# Nanobody mutations at the surface of a PaaI thioesterase

A cysteine on a strand, with charged side chains close by, marks this site on the target, the PaaI family thioesterase of Ignisphaera aggregans. The binder is a 120-residue nanobody (VHH). All structures and outcomes here are computed rather than measured, so real binding may differ.

Target sequence: MSSDANSVIPPAMRNLLKIRDYREQHREKCISITLDVDPDVIDVRGNIHGSFIVLATIVAAENAAKMSIHEDEFLVAVNHSVNFLKQPETLSEIEISSCVSNRTDRLIYVTTTMSSLDTDIANSITIFIAEKFS

Starting nanobody: QLQLVESGGGLVQPGGSLRLSCAASGFQIIFYAMAWVRQPHGKGLEYIAQIFVNPDFKYYSDSVKGRFTISRDNAKNTLYLQMNSLKPEDTAMYYCAKSKPFEPGRISYKGQGTQVTVSS

Computed backbone of the complex, before any changes:
Amino acid sequence: MSSDANSVIPPAMRNLLKIRDYREQHREKCISITLDVDPDVIDVRGNIHGSFIVLATIVAAENAAKMSIHEDEFLVAVNHSVNFLKQPETLSEIEISSCVSNRTDRLIYVTTTMSSLDTDIANSITIFIAEKFS
Amino acid sequence: QLQLVESGGGLVQPGGSLRLSCAASGFQIIFYAMAWVRQPHGKGLEYIAQIFVNPDFKYYSDSVKGRFTISRDNAKNTLYLQMNSLKPEDTAMYYCAKSKPFEPGRISYKGQGTQVTVSS
């Protein structure tokens, strides 16, 4: 685990998002998060709660979007759309990959995928506005 | 159901060109890095090209760099491979694939393929 892996998770969420690994591709504006699955986010049927999927995908998207803002800007999420695809039959570590697909003026578009053992669990599109500090 | 259907293969003379297409259904390619892989008869898979979610970022194997161009049209949910200056050693079954941006040699799903044969 890198020395700053937990710093990419908001403090209030660190008990739910147990990072094993965090990687960046700076040129490509992509990040990858590998999570250990906490039993508390699994229901009695062995399924990952949809609310955890929503939380994890938007956190990953924000970290990718941070690579596309200037030092005098901050991010405001304005849309987060999630497609819930398939629950894995065997749950192991979760991989989340987020990439900035485009930035036009102040709008930043991020796509995210969440998977486990090659099963696509979810994907999302997140739109941020880059706002200036005043 | 997830499907990747390759087309555009065929018989071509050395030095010729072909354009391969890959129509995706059951998922939207906009969310994924996409790739072309090939398998010469009796040999293993060769990972030849990848295009990222941001299409400005592309990778090519040394065997095709400068001759092949990968592209995507997210609105048509279609991946392309433009193959120029074809050589006999390019003869192979060509597959379209979903790939991982951090693991360019890893694919999660591939199609049934289209045959490209380069001979005089």
């Amino acid at each position: 685990m890198s020395s700053d892996a937990n710093s990419v998770i908001p403090p209030a969420m660190r008990n739910l998002l147990k990072i094993r690994d965090y990687r960046e591709q700076h040129r490509e504006k992509c990040i990858s998060i590998t999570l250990d699955v906490d039993p508390d986010v699994i229901d009695v049927r062995g399924n990952i709660h949809g609310s955890f999927i929503v939380l994890a995908t938007i956190v990953a998207a924000e970290n990718a979007a941070k690579m596309s803002i200037h030092e005098d800007e901050f991010l405001v999420a304005v849309n987060h759309s999630v497609n819930f695809l398939k629950q894995p039959e065997t749950l192991s570590e979760i991989e989340i990959s987020s990439c900035v697909s485009n930035r036009t003026d102040r709008l930043i578009y991020v796509t995210t995928t969440m998977s486990s053992l090659d099963t696509d669990i979810a994907n999302s599109i997140t739109i941020f506005i880059a706002e200036k500090f005043s | 159901q997830l499907q990747l259907v390759e087309s555009g293969g065929g018989l071509v003379q050395p030095g010729g060109s072909l354009r391969l297409s890959c129509a995706a259904s059951g998922f939207q390619i906009i969310f994924y890095a996409m790739a072309w892989v090939r398998q010469p008869h009796g040999k293993g898979l060769e990972y030849i090209a990848q295009i990222f979610v941001n299409p400005d970022f592309k990778y090519y194997s040394d065997s095709v760099k400068g001759r092949f161009t990968i592209s995507r049209d997210n609105a048509k949910n279609t991946l392309y491979l433009q193959m120029n200056s074809l050589k006999p050693e390019d003869t192979a079954m060509y597959y379209c694939a979903k790939s991982k941006p951090f693991e360019p040699g890893r694919i999660s799903y591939k199609g049934q393929g289209t045959q490209v044969t380069v001979s005089s």

Numbering runs sequentially along each chain, with no antibody scheme, which makes that cysteine target C30. Each step mutates the binder and compares the result with the baseline, the best design so far.

## Step 1: N54Y

Binder N54 only grazes target V100 and S101. Would tyrosine here change predicted binding?

Yes, it becomes much weaker. The variant has no reliable pose, so contacts cannot explain the loss. One possibility is that this binder loop needs a short polar side chain to hold its shape. N54 stays.

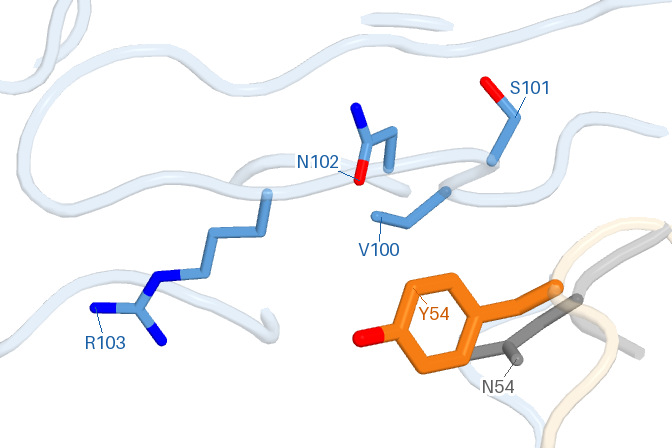
N54Y beside target V100, S101, N102 and R103, with the old side chain in gray, the new one in orange and target residues in blue. These views use one predicted model apiece and draw its polar contacts as dashes; the text follows the consensus of the predictions, so the two can differ.

## Step 2: Y32N

Binder Y32 rests against target T113 and D120 and hydrogen bonds to D120 and N123. Is asparagine positive, negative or null for predicted affinity?

Negative, most likely. The complex cannot be modelled with confidence, but asparagine is probably too short to replace both the ring's packing and the hydroxyl's reach. Y32 stays.

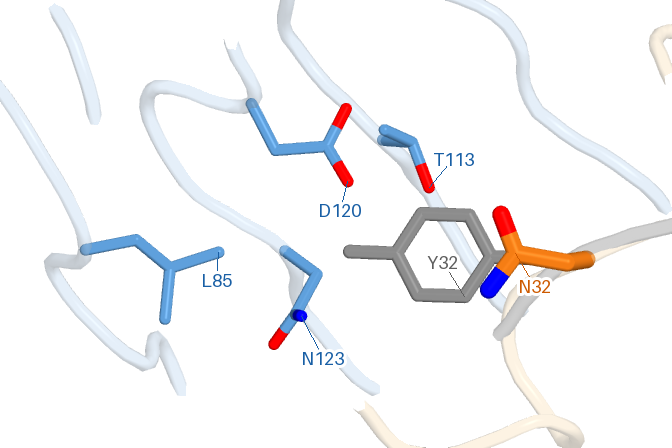
Y32N with target L85, T113, D120 and N123.

## Step 3: F102I

Binder F102 covers a strand patch formed by target R23, E24, Q25, C30, I31 and S32, with a backbone hydrogen bond to R23. Is the isoleucine variant a poorer binder than the baseline?

No, it is predicted to be equivalent. I102 gives up target R23 and E24, while binder E103 gains a salt bridge to R23. Binder P101 trades its backbone hydrogen bond to target Q25 for contact with S97. These changes may cancel out, and the baseline keeps F102.

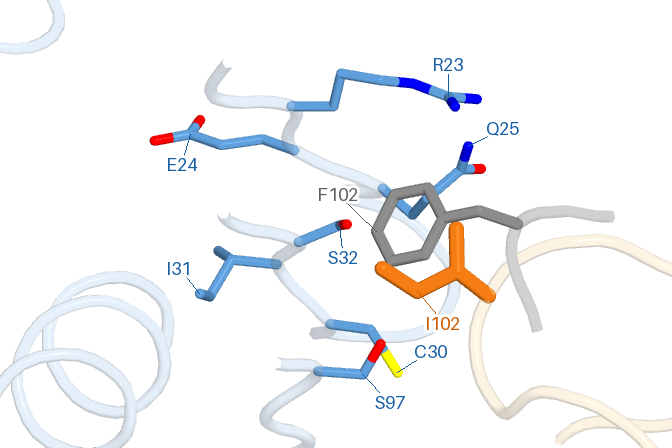
F102I among target R23 to Q25 and C30 to S32.

## Step 4: N54Q+F102R

Binder N54 lies at the edge of target V100 and S101, and binder F102 occupies the patch around target C30. With glutamine and arginine in their places, is predicted binding up, down or flat?

Far down, with no dependable pose. Arginine may be ill suited to a packed site beside target R23, or glutamine may disturb its own loop, but the effects cannot be separated. Neither is kept.

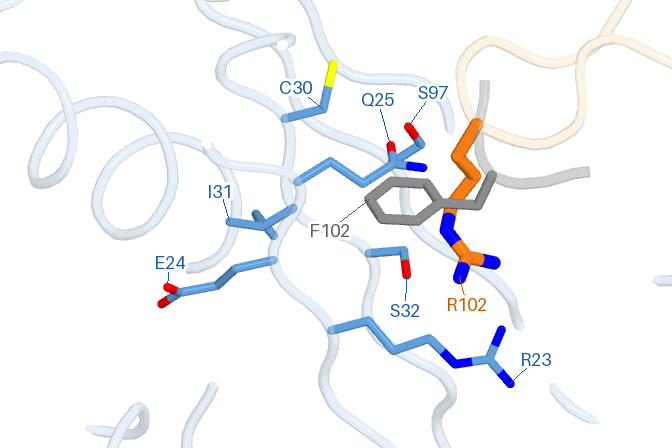
F102R with target R23 to Q25 and C30 to S32.

## Step 5: F102M

Binder F102 spreads a rigid ring over the target's R23 to Q25 and C30 to S32 strands. Would methionine make the nanobody bind any differently?

Yes, more strongly, according to the prediction. M102 covers the same patch, with a backbone hydrogen bond now to target Q25. Binder P101 loses its own bond to Q25 and meets target S97, and binder E103 pairs with target R23. A flexible hydrophobic chain may allow that salt bridge while keeping the whole patch covered. F102M joins the baseline.

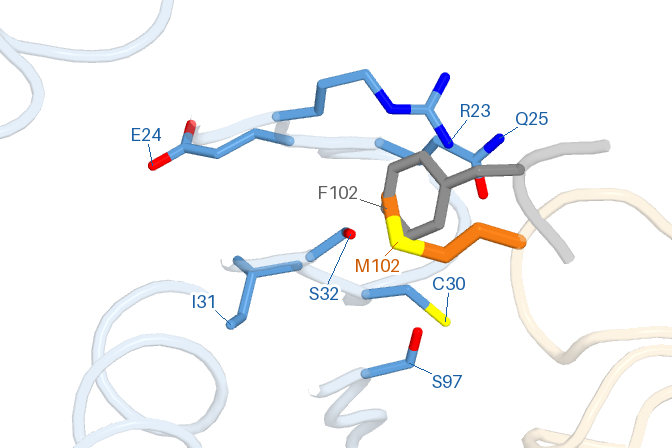
F102M among target R23 to Q25, C30 to S32 and S97.

## Step 6: M102V

Binder M102 now spans the patch from target R23 to S32. Is valine positive, negative or null for computed affinity?

Most likely negative. V102 touches only target C30, suggesting that a hydrophobic side chain here also needs enough length to reach across the strands. M102 stays.

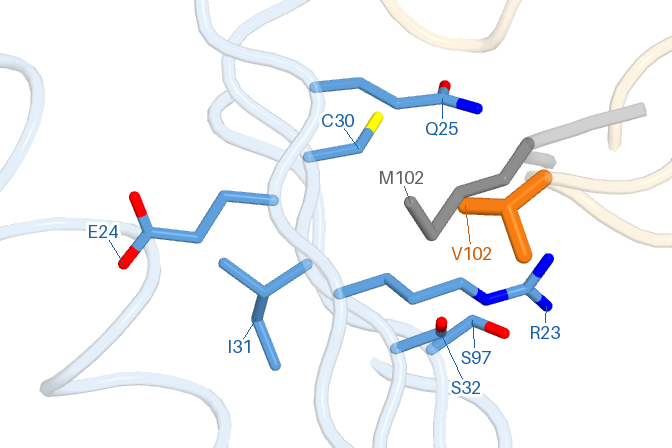
M102V with target C30 and its neighbours, including Q25 and S32.

## Step 7: F57N

Binder F57 lies against R27 and E28 in a target loop. Is the asparagine variant predicted to be a poorer binder?

Yes, a poorer one. N57 hardly reaches either residue. Arginine and glutamate carry their charges on hydrocarbon stems, which a ring probably covers better than a small amide can. F57 stays.

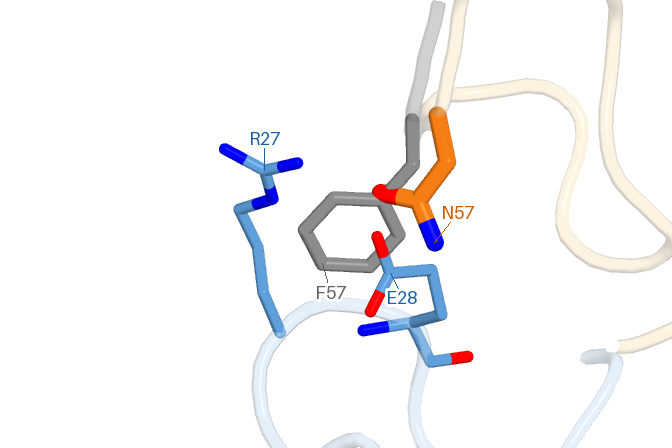
F57N beside target R27 and E28.

## Step 8: V53L

In the current baseline, binder V53 sits against target C99 and S101. Does leucine send modelled binding up or down, or leave it flat?

Sharply down. No trustworthy pose emerges, so the reason is uncertain, but there may be too little room against the target strand for a longer side chain. V53 stays.

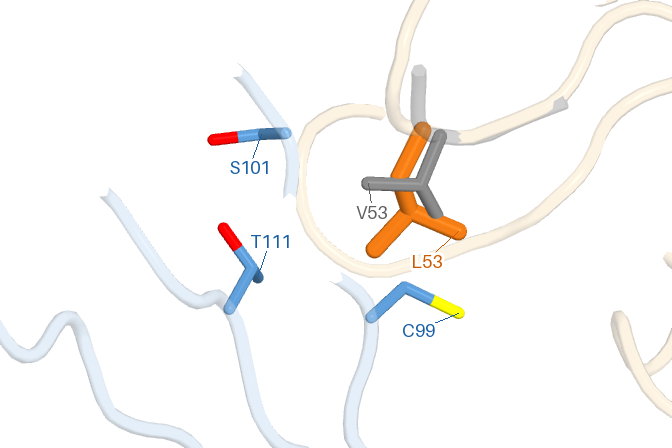
V53L with target C99, S101 and T111.

## Step 9: N54R+Y59H

Binder N54 now contacts target S101, and binder Y59 hydrogen bonds to target E28. Would arginine and histidine at these positions alter binding?

Yes, it is predicted to be far weaker, and the binder cannot be placed reliably. Arginine might unsettle the loop and histidine might fall short of target E28, but neither can be singled out. Both are dropped.

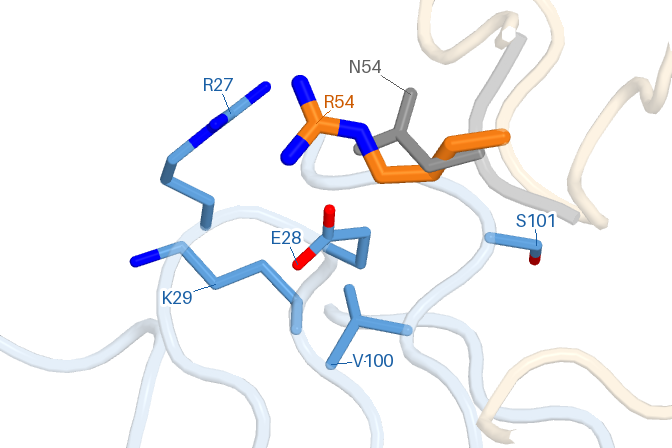
N54R with target R27, E28, K29, V100 and S101.

## Step 10: V53Y+K100R

Binder V53 meets target C99 and S101, while binder K100 forms a salt bridge with target E95. Is this pair of mutations positive, negative or null for expected affinity?

Strongly negative, with no credible pose to inspect. Arginine preserves the charge, and V53L already points to limited space, so tyrosine is the likelier cause, although this step does not isolate it. The baseline stands.

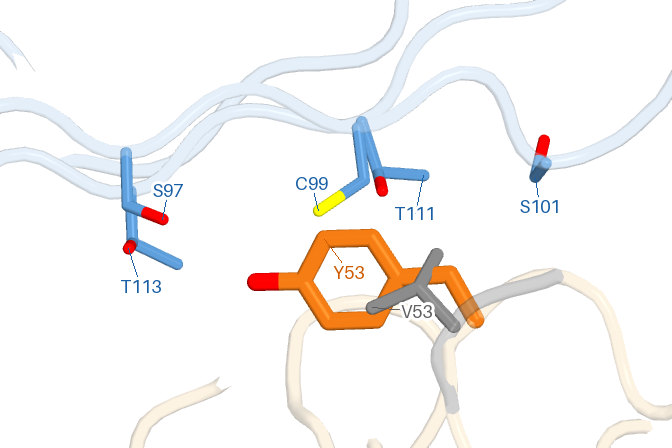
V53Y with target S97, C99, S101, T111 and T113.

## Step 11: V53P

Binder V53 faces the target strand at C99 and S101. Is the proline variant a poorer binder than the baseline?

No, it is predicted to be a better one. P53 touches only target C99, but other contacts shift. Binder F52 reaches target C30, and binder Y32 and K100 pick up hydrogen bonds to target N123 and S115, respectively. Binder P101 leaves target S97, and binder M102 loses its backbone bond to target Q25. Proline is compact and restricts the backbone, so it may hold the loop in a shape that seats its neighbours better. V53P joins the baseline.

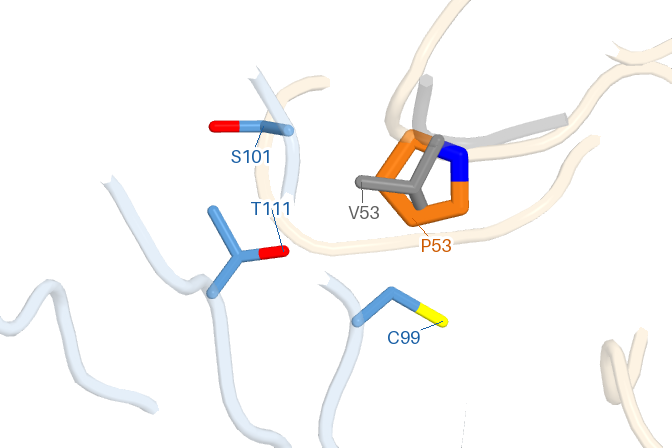
V53P beside target C99, S101 and T111.

## Step 12: N54D

Binder N54 leans on target S101. With aspartate, is computed binding up, down or flat?

Flat. D54 makes the same contact with nearly the same shape, and the added charge appears to matter little. The baseline keeps N54.

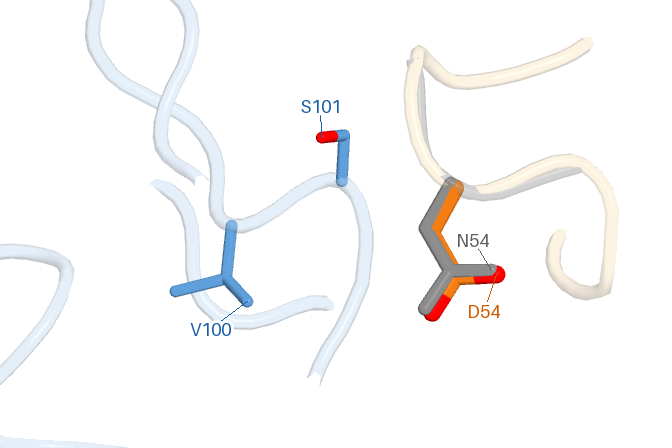
N54D beside target V100 and S101.

## Step 13: F52Y+N54D

Binder F52 contacts target E28 and C30, and binder N54 contacts target S101. Would tyrosine and aspartate together change how the nanobody binds?

Yes, it is expected to bind more strongly. Y52 keeps the ring's contacts and adds packing and a hydrogen bond with target Q25, while D54 remains on target S101. Since N54D alone is neutral, the gain probably comes from the new hydroxyl, though the mutations could cooperate. Both enter the baseline.

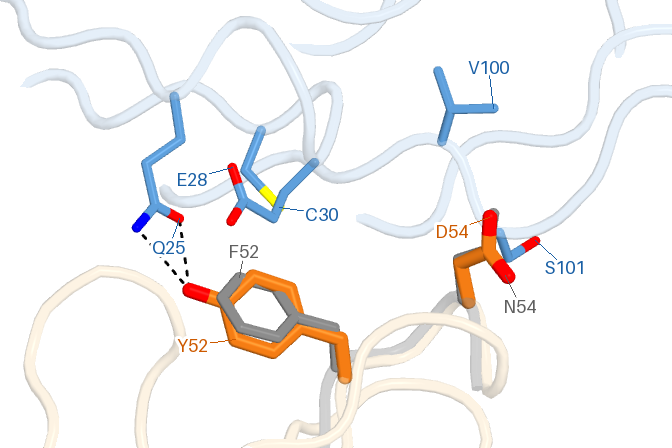
F52Y+N54D with target Q25, E28, C30, V100 and S101.

## Step 14: D54Y+F57N

Binder D54 rests on target S101, and binder F57 covers target R27 and E28. Are tyrosine and asparagine together positive, negative or null for predicted affinity?

Heavily negative, despite new contacts. Y54 spreads over target K29, V100, S101 and N102, and N57 touches target E28 and hydrogen bonds to the backbone of R27 and E28. Binder I30, F31 and Y59 gain contact with target T111, T113 and R27, respectively. However, binder Y52 leaves target Q25, and binder Y32 loses its bond to target N123. Each new residue also fares poorly alone, so the added contacts may reflect a displaced fit. Neither is kept.

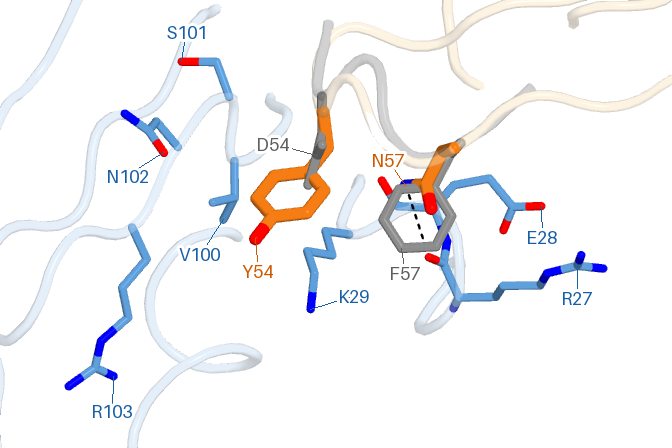
D54Y+F57N with target R27 to K29 and V100 to R103.

## Step 15: D54A

Binder D54 touches target S101. Is the alanine variant modelled as a poorer binder?

Yes, a much poorer one. A54 still touches that serine, so the contacts do not explain the drop. Aspartate and asparagine often stabilize turns by hydrogen bonding to nearby backbone, and alanine may remove such support. D54 stays.

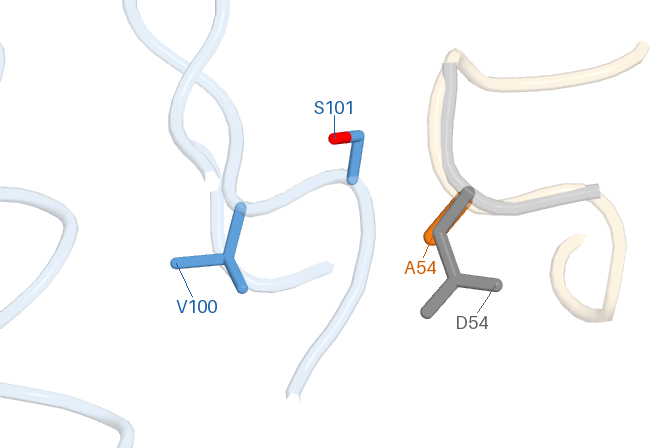
D54A beside target V100 and S101.

## Step 16: E103L+S108A

Binder E103 forms a salt bridge with target R23 but also lies near the like charge of target E95. Binder S108 contacts target D118. With leucine and alanine, is predicted binding up, down or flat?

Down by a wide margin. Both new side chains only brush the old partners. Binder Y59 loses target E28 and binder R106 loses a salt bridge to target E95, although binder P101 regains its backbone bond to target Q25. The lost polar contacts seem to outweigh any relief of repulsion, but each mutation's share is unknown. Both are dropped.

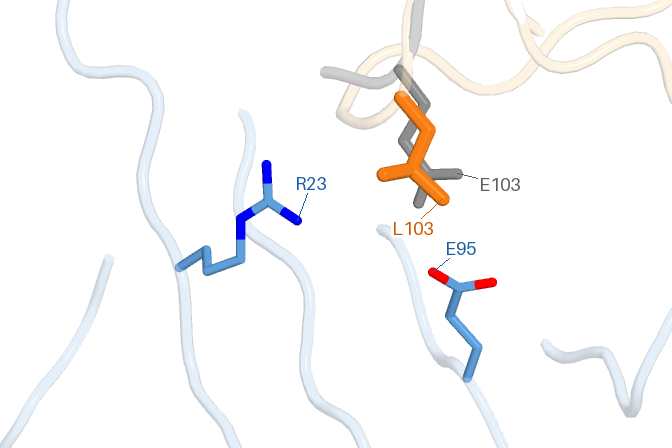
E103L with target R23 and E95.

## Step 17: F57Q

The ring of binder F57 lies along target R27 and E28. Would glutamine leave modelled binding any different?

Yes, weaker. Q57 touches and hydrogen bonds to target R27 but leaves E28, and binder Y52 loses its hold on target Q25. As with asparagine, an amide seems a poor substitute for the ring's broad surface. F57 stays.

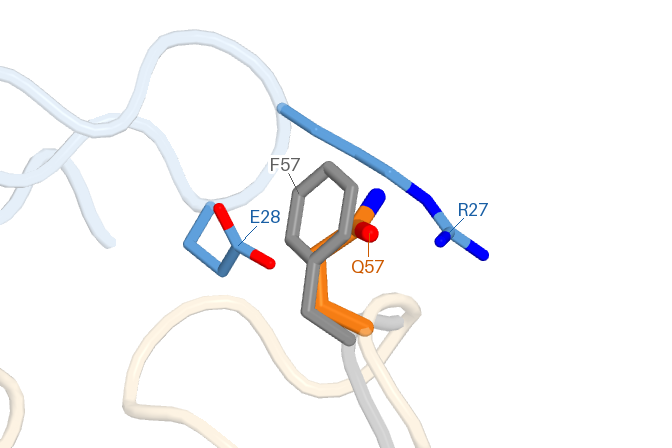
F57Q beside target R27 and E28.

## Step 18: M102F

Binder M102 covers target R23 to Q25 and C30 to S32. Is a return to phenylalanine positive, negative or null for predicted affinity?

Null, most likely. F102 covers the same residues. Binder P101 shifts from target C99 to C30 and gains a backbone bond to Q25, while binder K100 loses its bond to target S115. Methionine's advantage in step 5 therefore seems to depend on the surrounding sequence. M102 stays.

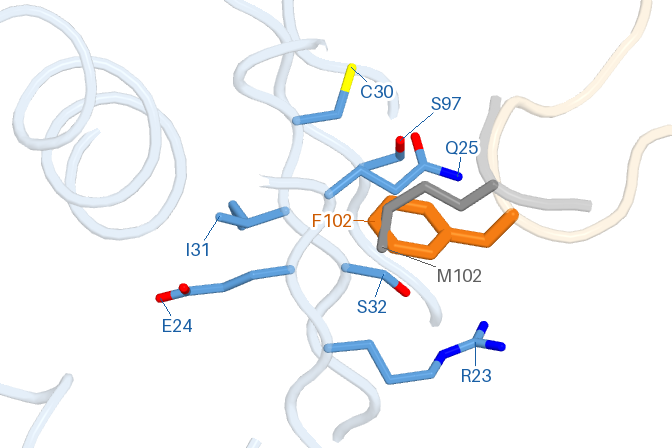
M102F among target R23 to Q25 and C30 to S32.

## The final design: F52Y+V53P+N54D+F102M

The best design of the series combines steps 5, 11 and 13. It is predicted to bind far better than the start, and its interface is modelled with moderate confidence.

Final nanobody: QLQLVESGGGLVQPGGSLRLSCAASGFQIIFYAMAWVRQPHGKGLEYIAQIYPDPDFKYYSDSVKGRFTISRDNAKNTLYLQMNSLKPEDTAMYYCAKSKPMEPGRISYKGQGTQVTVSS

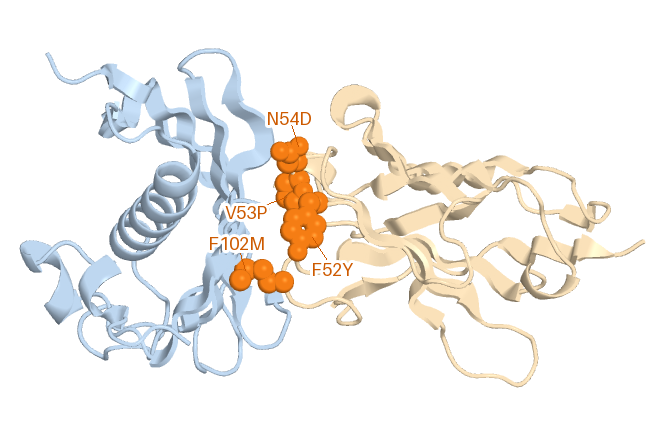
The whole final complex, with the target in pale blue, the binder in pale orange and the side chains that differ from the start as orange spheres.

## What this target wants from a binder

The predictions favor hydrophobic cover over the target's strands. Binder position 102 needs a side chain that reaches across the patch around target C30: methionine and phenylalanine serve equally in the final setting, and isoleucine matches phenylalanine in the starting one. Aromatic rings suit binder Y32 at target D120 and N123, binder Y52 at target Q25, and binder F57 along target R27 and E28. Binder F31 also covers target T111 and N123 to I125, but is never varied.

Near target C99 and S101, the predictions prefer a compact residue at binder position 53, proline above all, followed by aspartate or asparagine at 54. The modelled interface also pairs binder K98, K100 and R106 with the target's acidic D120, E95 and D118, and binder E103 with target R23, though no step tests one of these alone.

The predictions argue against larger side chains at binder position 53, alanine or tyrosine at 54, amides in place of the rings at 32 and 57, and a side chain as short as valine at 102.